# Reshaping a minibinder interface against CopG

The starting design is a helical minibinder of 90 residues that lies against the CopG protein from Cyanobacteriota mainly through its first helix. The following loop and second helix extend the interface, and the end of the fourth helix adds a small patch. Every structure and binding effect described here is a model prediction, not an experimental observation.

Target sequence: MTKARLIKKSTAMATMTIISSIAFSFNIPSYAHENHENHENKAITASVWDKSTVNYNGSKKITVYSSPSCGCCGQWISHMKKHGFEVTDIKTDDIEAIKRKNNLPPELASCHTAIINGYVMEGHIPANDIKRFLSQKPSNLKGLAVAGMPIGSPGMESDKIKQPFSVLSFNNKGNITVFNQYKNY

Starting binder sequence: MLSEEEIRAYARDATAAAQSEGLLFLYKKFGDGNSEKYSEFYRILIEGSYKIIRDGDYDEMERKLKEFLGDESAEKIMKAVRETAEILLS

Backbone model:
Amino acid sequence: MTKARLIKKSTAMATMTIISSIAFSFNIPSYAHENHENHENKAITASVWDKSTVNYNGSKKITVYSSPSCGCCGQWISHMKKHGFEVTDIKTDDIEAIKRKNNLPPELASCHTAIINGYVMEGHIPANDIKRFLSQKPSNLKGLAVAGMPIGSPGMESDKIKQPFSVLSFNNKGNITVFNQYKNY
Amino acid sequence: MLSEEEIRAYARDATAAAQSEGLLFLYKKFGDGNSEKYSEFYRILIEGSYKIIRDGDYDEMERKLKEFLGDESAEKIMKAVRETAEILLS
């Protein structure tokens, strides 16, 4: 028992030390430190997405569905929290079923799908656009989307790249219209 | 030359470009309800982008994407990756 426990404890302590080194290496989680380093080392500006320009007085309770392996969703959730949204974060093995259940046009798909007040919010949408959309209370629209993961969008900030992107609205029939556009931000 | 932090930062941007280009191809081939194929696709992109930034190895990612999605879709994804990597490494 003692030597087998010590070997298992040494393996577990080495595993725990490896997990702490892996968590410390995961604290060099190149993604988080990369985002952190990109913001700090390049010190260009604070994120343009942090400024609140729209007041919204309704419910800010939002549920976010993402794959457990999605690395970029956490930064978008942080962006939403900075704007006062209360986030419930749900990891699911089948986010595509969530998208199909909500009639999301496939060409609009991103790495996460959020639901707020019965509306679908797909991908890295600026919180100000979500607030503006919710304030309009559109009865004929299903939600908003930013397709893919445009580099420079909220939660995708980069020191070197700011891709143009559109915020699109869609209805239950899959009809798509432009809600906002970002070219020079 | 590049630090490990820089390699992973640039690889994340390259992965995002590939995923943005490839999500519709993935849906067209596998539909919904096939979460394992979606996770495998993401894994191909992450590992491949890292090797591209660290080693300049485009061939492994392109080969895996061709096997996974077919030649036409893979070539479009790799074009987006190359364009992104060229900007990042310039």
């Amino acid at each position: 028992m003692t030597k087998a426990r010590l070997i298992k404890k040494s393996t577990a302590m080495a595993t725990m030390t490896i997990i702490s080194s892996i968590a410390f290496s995961f604290n060099i989680p190149s993604y988080a430190h990369e985002n952190h380093e990109n913001h700090e080392n390049k010190a260009i500006t604070a994120s343009v997405w942090d400024k609140s320009t729209v007041n919204y007085n309704g419910s800010k309770k939002i549920t976010v569905y993402s794959s457990p392996s999605c690395g970029c969703c956490g930064q978008w959730i942080s962006h939403m929290k900075k704007h006062g949204f209360e986030v419930t974060d749900i990891k699911t093995d089948d986010i595509e079923a969530i998208k199909r259940k909500n009639n999301l046009p496939p060409e609009l798909a991103s790495c996460h799908t959020a639901i707020i007040n019965g509306y679908v919010m797909e991908g890295h949408i600026p919180a100000n656009d979500i607030k503006r959309f919710l304030s309009q209370k559109p009865s004929n629209l299903k939600g908003l989307a930013v397709a893919g993961m445009p580099i420079g969008s909220p939660g995708m900030e980069s020191d070197k790249i700011k891709q143009p992107f559109s915020v699109l609205s869609f209805n239950n029939k899959g009809n798509i219209t432009v809600f906002n556009q970002y070219k020079n931000y | 030359m590049l630090s490990e932090e820089e390699i992973r930062a640039y690889a994340r941007d390259a992965t995002a470009a590939a995923q943005s280009e490839g999500l519709l191809f993935l849906y067209k081939k596998f539909g919904d309800g096939n979460s394992e194929k979606y996770s495998e696709f993401y894994r191909i992109l992450i590992e491949g982008s890292y090797k591209i930034i660290r080693d300049g190895d485009y061939d492994e990612m392109e080969r895996k994407l061709k096997e996974f999605l077919g030649d036409e879709s893979a070539e479009k994804i790799m074009k987006a990756v190359r364009e992104t990597a060229e900007i990042l490494l310039s």

Helix 1 runs from target S30 and Q75, past the loop carrying target M149 and I151, to target R100 and P106. Helix 2 meets target S69, D93, D94 and E96, while helix 4 reaches target K160 and I161. Each round mutates the binder, beginning from the best design so far.

## Round 1: E4A, E6D and Y27L

In helix 1, E4A and E6D alter residues with no steady target contact, while Y27L removes a ring resting on target R100 and P106. The variant scores far below the starting design and is dropped. The model cannot place it reliably. Loss of the ring's packing is a plausible cause, but the three mutations cannot be separated.

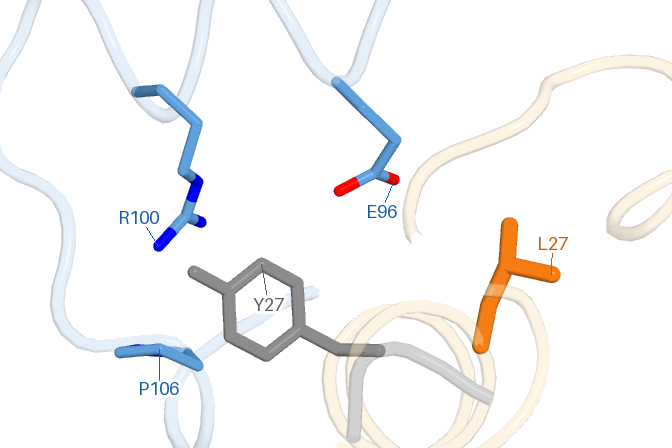
Y27L overlaid on the starting pose, with the old side chain gray, the new one orange, and target E96, R100 and P106 blue. Each close-up shows one of several predicted models, with close polar atoms joined by dashes; a bond that most other predictions lack is treated as absent in the text.

## Round 2: A9G

A9G removes the methyl group from a helix 1 alanine that has no lasting contact with the target. By the model, this variant is much less likely to bind, and A9 stays. No dependable pose emerges, and the contacts offer no explanation, although glycine's flexibility may destabilize the helix.

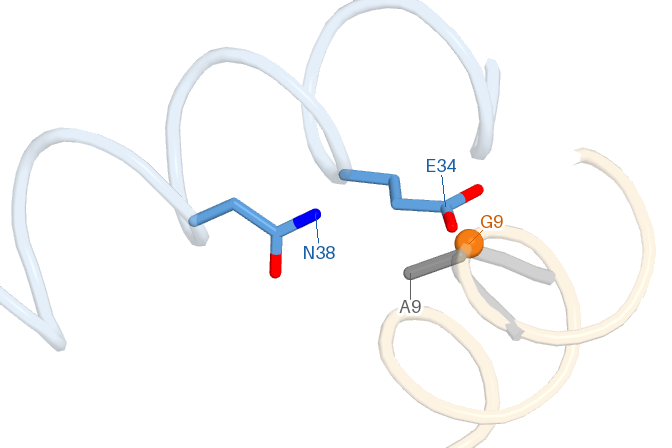
A9G overlaid on the starting pose, near target E34 and N38.

## Round 3: S3A, A16L and D32E

S3A changes a loop residue outside the interface, A16L enlarges a helix 1 residue that grazes target M149, I151 and M156, and D32E lengthens a loop residue lying against target E96 and R100. Together they are expected to hurt badly, and none is kept. The binding geometry becomes uncertain. Leucine may crowd the target loop, though it is never tested alone.

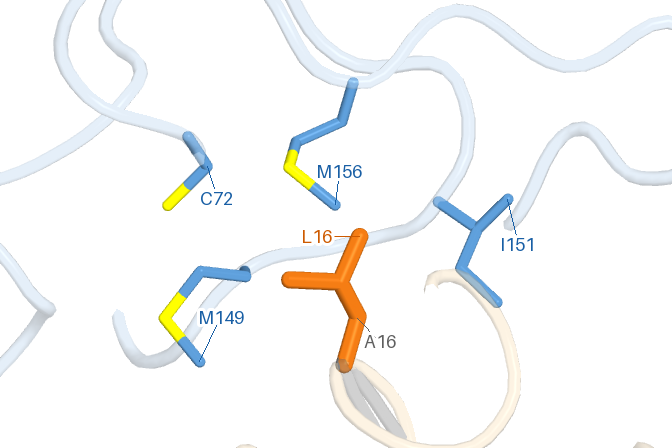
A16L overlaid on the starting pose, among target C72, M149, I151 and M156.

## Round 4: E4L, A9L and T84S

E4L and A9L put leucines at helix 1 positions without steady contacts, and T84S trims a helix 4 residue that brushes target I151 and I161. The combination is predicted to be very harmful and is discarded. With no reliable pose and so little contact to lose, the cause remains open.

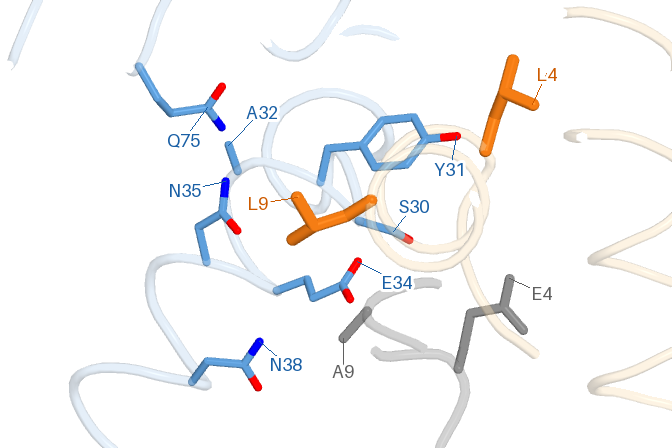
A9L and E4L overlaid on the starting pose, near target S30, Y31, E34 and Q75.

## Round 5: R12N

R12N shortens the helix 1 arginine that hydrogen-bonds to target Q75. This single mutation scores far below the starting design, so arginine remains. The model finds no convincing placement. Asparagine may be too short to reach target Q75, a contact that could matter in this version of the interface, and it also favors helices less.

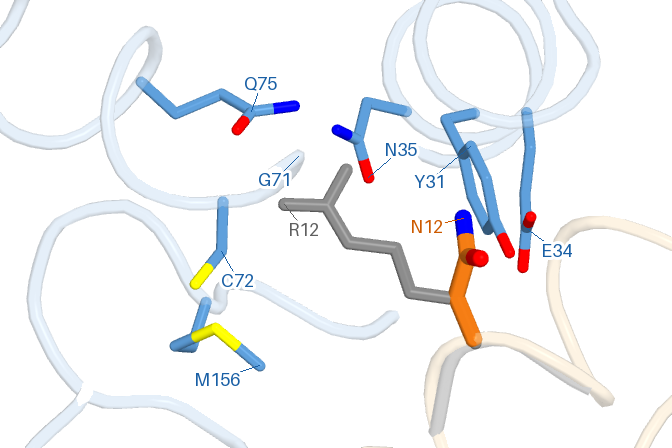
R12N overlaid on the starting pose, near target C72, Q75 and M156.

## Round 6: R8K and Y10E

R8K and Y10E replace helix 1 residues that touch and hydrogen-bond to target S30 and K160, respectively. The pair makes binding much less likely, by the model, and is rejected. Glutamate could in principle pair with target K160, but no trustworthy pose supports this. Disturbing either original contact might account for the decline.

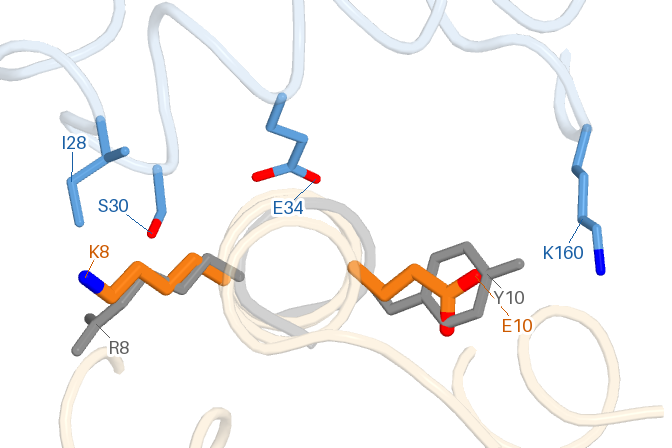
R8K and Y10E overlaid on the starting pose, with target I28, S30, E34 and K160.

## Round 7: L23A

L23A cuts back a helix 1 leucine that sits against target S110. The mutation is expected to hurt, though less severely than those before it, and leucine is retained. The resulting pose is uncertain. Alanine probably leaves empty some space that the larger nonpolar side chain fills.

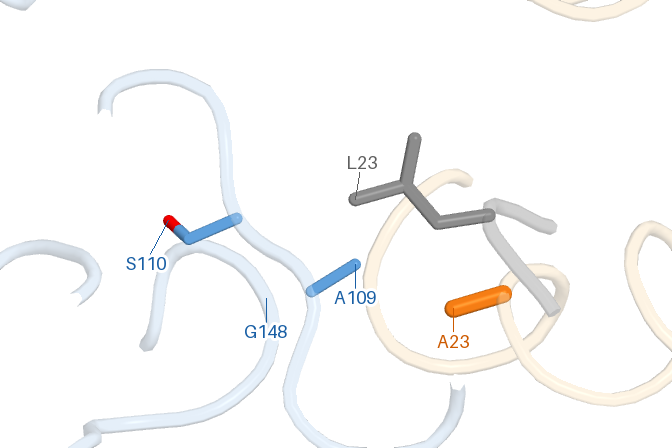
L23A beside target A109, S110 and G148.

## Round 8: E4L, Y10S and D13S

E4L, Y10S and D13S all fall in helix 1. Binder E4 has no steady partner, Y10 hydrogen-bonds to target K160, and D13 touches target I151 while hydrogen-bonding to target S158. The variant scores far below the starting design and is set aside. It cannot be positioned with confidence. The serines may be too short to preserve those contacts, but no single mutation can be blamed.

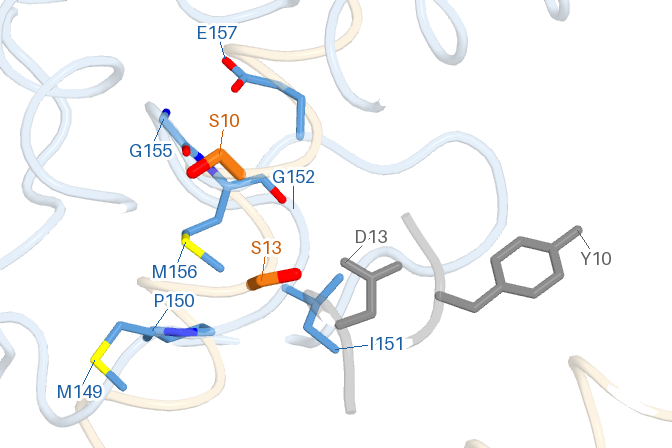
D13S and Y10S overlaid on the starting pose, near target M149, I151, M156 and E157.

## Round 9: E5R and S20W

E5R reverses a helix 1 charge with no steady target contact, and S20W replaces a serine in the same helix that hydrogen-bonds to the backbone of target M149. The model predicts considerable harm, so the starting design stands. No clear pose results. Tryptophan plausibly cannot fit so close to the target backbone, although the charge reversal may contribute.

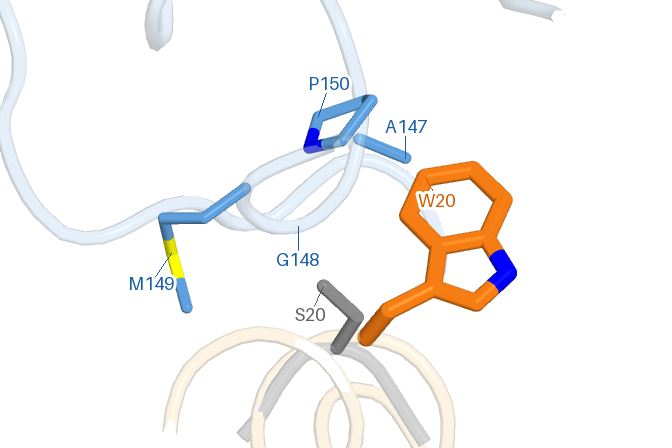
S20W overlaid on the starting pose, beside target A147, G148, M149 and P150.

## Round 10: D32Y

D32Y replaces the aspartate in the loop between helices 1 and 2, which lies against target E96 and R100. The variant scores far above the starting design and becomes the best design so far.

Binder Y32 contacts target E96, K99, R100 and L104 and hydrogen-bonds to the backbone of that leucine. The binder shifts: its Y27 trades target P106 for E96 and A109, and its S35 loses a hydrogen bond to the target D93 backbone. The ring probably suits the long aliphatic stems of the target's lysine and arginine, while still offering a polar hydroxyl. Removing a negative charge beside target E96 may also help.

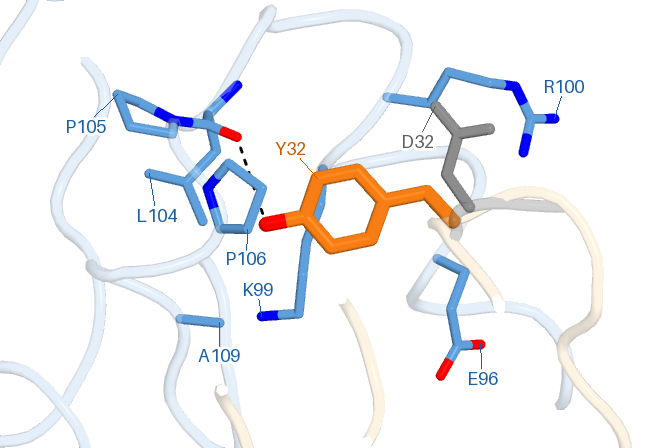
D32Y with target E96, K99, R100 and L104, the earlier binder overlaid on the new pose.

## Round 11: Q19F and L88Y

Q19F replaces a helix 1 glutamine touching target M149. L88Y replaces a helix 4 leucine that rests on target I161 and hydrogen-bonds through its backbone to target K160. By the model, the result is much more likely to bind than the best design so far, and both mutations carry forward.

Binder F19 lies across target S110, C111, G148 and M149, while Y88 hydrogen-bonds to target S158 and contacts target K160 and I161. As the pose adjusts, binder R12 gains packing and a backbone hydrogen bond at target M156, and binder Y32 reaches target P106. The phenylalanine may help by bridging two target loops with a broad nonpolar face, but this round does not isolate it.

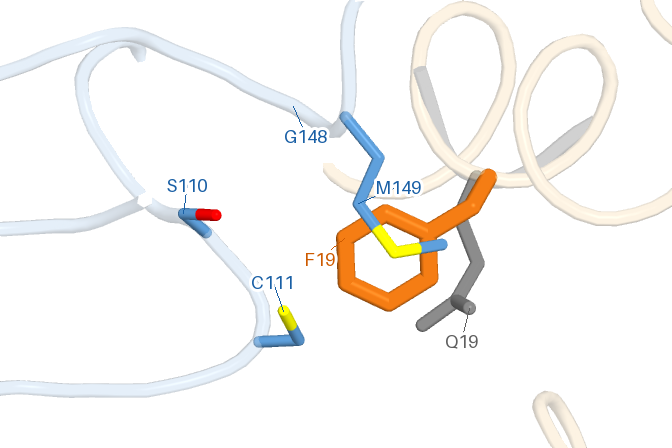
Q19F among target S110, C111, G148 and M149.

## Round 12: S20N, S39N and Y88L

S20N changes the serine bonded to the target M149 backbone, and S39N changes a helix 2 serine with no steady contact. Y88L restores leucine where tyrosine meets target S158, K160 and I161. The set is predicted to be helpful, and this variant becomes the best design so far.

Binder N20 keeps the hydrogen bond and adds packing against target M149, N39 bonds to the target D93 backbone, and L88 resumes its earlier contacts. In the shifted pose, binder R12 hydrogen-bonds to target Q75, S35 bonds to the target E96 backbone, and I46 meets target S69. Binder L23 leaves target S110, and L24 leaves target P106 and E107. Asparagine's extra reach plausibly suits these backbone sites, though the credit cannot be divided. Tyrosine at binder position 88 appears dispensable.

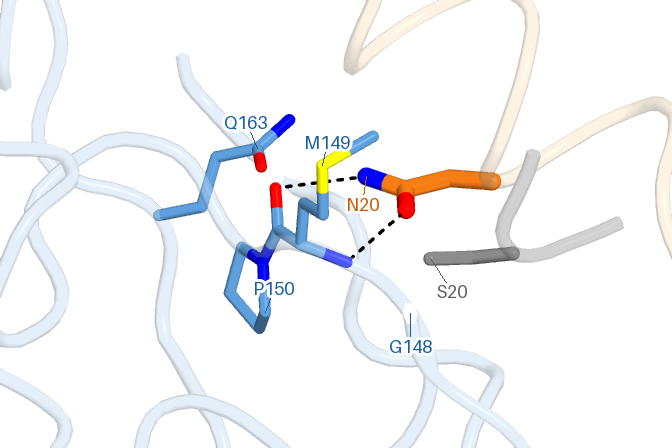
S20N beside target G148, M149, P150 and Q163.

## Round 13: T15M

T15M lengthens a helix 1 threonine that only skims target M149. It scores about level with the best design so far and is not adopted. Binder M15 now rests on target M149, but the pose moves and binder A16 loses its contact with that residue. One contact seemingly just replaces another.

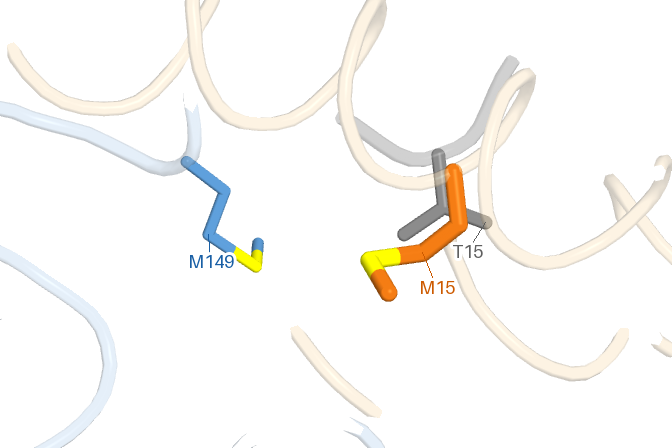
T15M next to target M149.

## Round 14: R12K and Y42M

R12K replaces an arginine that lies against target C72 and M156 and hydrogen-bonds to target Q75 and the backbones of target M156 and E157. Y42M removes a helix 2 ring from target S69 and C70. The pair is predicted to be harmless but brings no gain, so it is not kept. Binder K12 retains the packing and the bond to target Q75, while M42 only grazes target S69. The lost backbone bonds and ring contacts appear to matter little here.

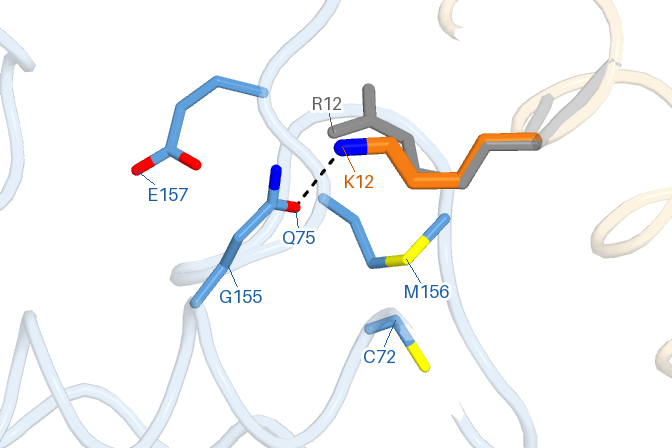
R12K with target C72, Q75, M156 and E157, the earlier binder overlaid on the new pose.

## Round 15: Y10Q

Y10Q replaces a tyrosine that now makes only glancing contact with target D159 and K160. Binding is about as likely as before, by the model, and Y10 stays. Glutamine finds no steady partner, suggesting that this position contributes little in the current pose.

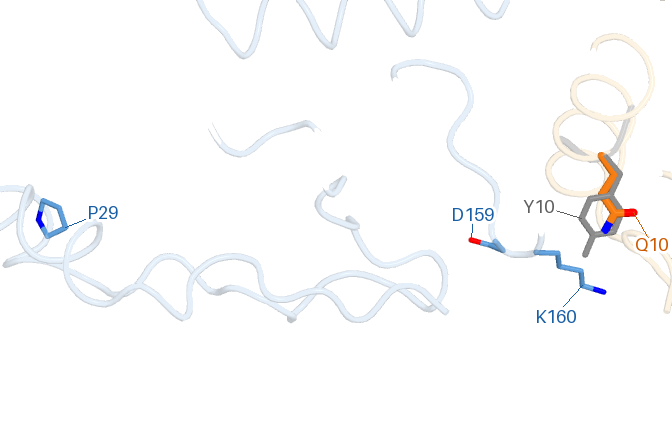
Y10Q near target P29, D159 and K160.

## Round 16: E5Q and I46M

E5Q neutralizes a glutamate that now hydrogen-bonds to target H33, and I46M changes the helix 2 residue resting on target S69. They are expected neither to help nor to hurt, and are left behind. The pose shifts and binder Q5 has no lasting contact, while M46 still meets target S69. The peripheral hydrogen bond seems expendable, and either nonpolar side chain apparently serves at position 46.

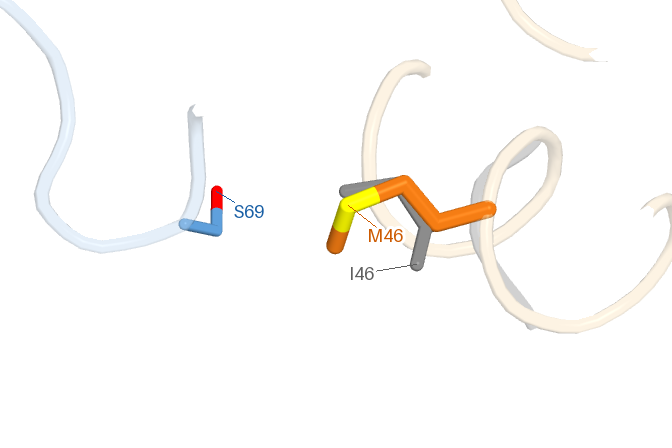
I46M beside target S69.

## Round 17: E5D, R12K and Y38F

E5D shortens the partner of target H33, and R12K again alters the contacts with target C72, Q75, M156 and E157. Y38F removes the hydroxyl from a helix 2 ring lying on target I95 and E96. The variant roughly ties with the best design so far in the model and does not replace it.

In a shifted pose, binder D5 loses target H33, K12 keeps target Q75 and M156, and F38 preserves the ring's packing. The ring therefore seems more relevant than the hydroxyl at position 38.

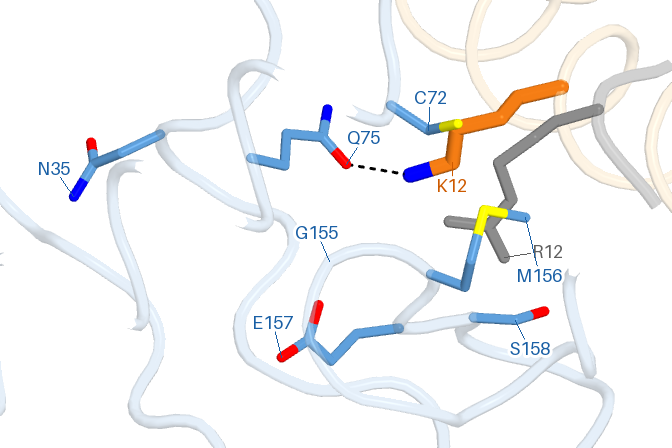
R12K near target C72, Q75, M156 and E157.

## Round 18: E6F, R12E and D13Q

E6F changes a residue without steady contacts, R12E reverses the charge facing target C72, Q75, M156 and E157, and D13Q replaces the partner of target I151 and S158. The combination is predicted to be about neutral and is not carried forward.

Binder F6 brushes target D159, E12 touches only target G71, and Q13 keeps both partners, including the hydrogen bond to target S158. Binder Y10 gains packing and a hydrogen bond with target D159, while I46 loses target S69. Either the gains offset the loss of arginine, or this interface depends on it less than the starting one does.

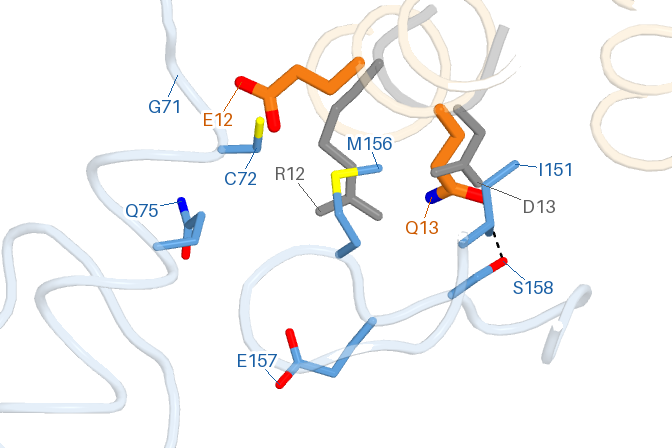
R12E and D13Q among target G71, Q75, I151, M156 and S158.

## What the target favors

The best design overall comes from round 12 and carries Q19F, S20N, D32Y and S39N. It scores far above the starting design, and its interface is predicted with confidence.

Final binder sequence: MLSEEEIRAYARDATAAAFNEGLLFLYKKFGYGNSEKYNEFYRILIEGSYKIIRDGDYDEMERKLKEFLGDESAEKIMKAVRETAEILLS

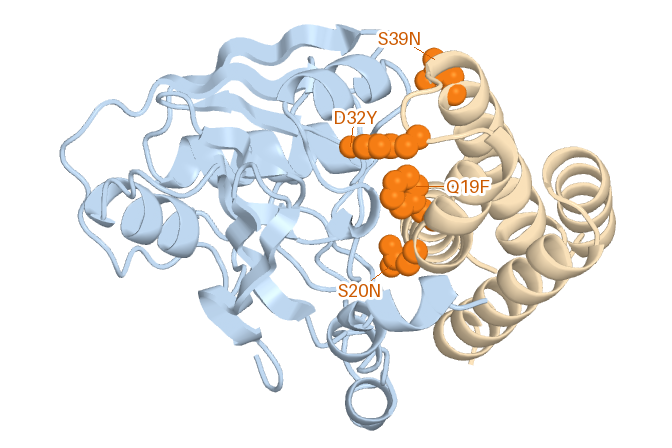
The final complex, with the target pale blue, the binder pale orange, and side chains that differ from the start as orange spheres.

The predictions most clearly favor tyrosine over aspartate at binder position 32, covering target K99, R100, L104 and P106 and bonding to the target L104 backbone. On evidence from combined mutations, they also favor phenylalanine at binder position 19, between target S110 and M149, and asparagines at binder positions 20 and 39, bonding to the backbones of target M149 and D93.

Around these, the favored binder keeps a small A16, a nonpolar L23, aromatic rings at positions 27 and 38, a hydrogen-bonding side chain at 13, and I87 and L88 against target I161. Once this interface is in place, the model tolerates the changes tried at binder positions 5, 6, 10, 12, 13, 15, 38, 42 and 46, without benefit.

In the starting design, the predictions argue directly against A9G, R12N and L23A. Less certainly, because other mutations accompany them, they also disfavor leucine at binder position 16, tryptophan at 20 and loss of the ring at 27.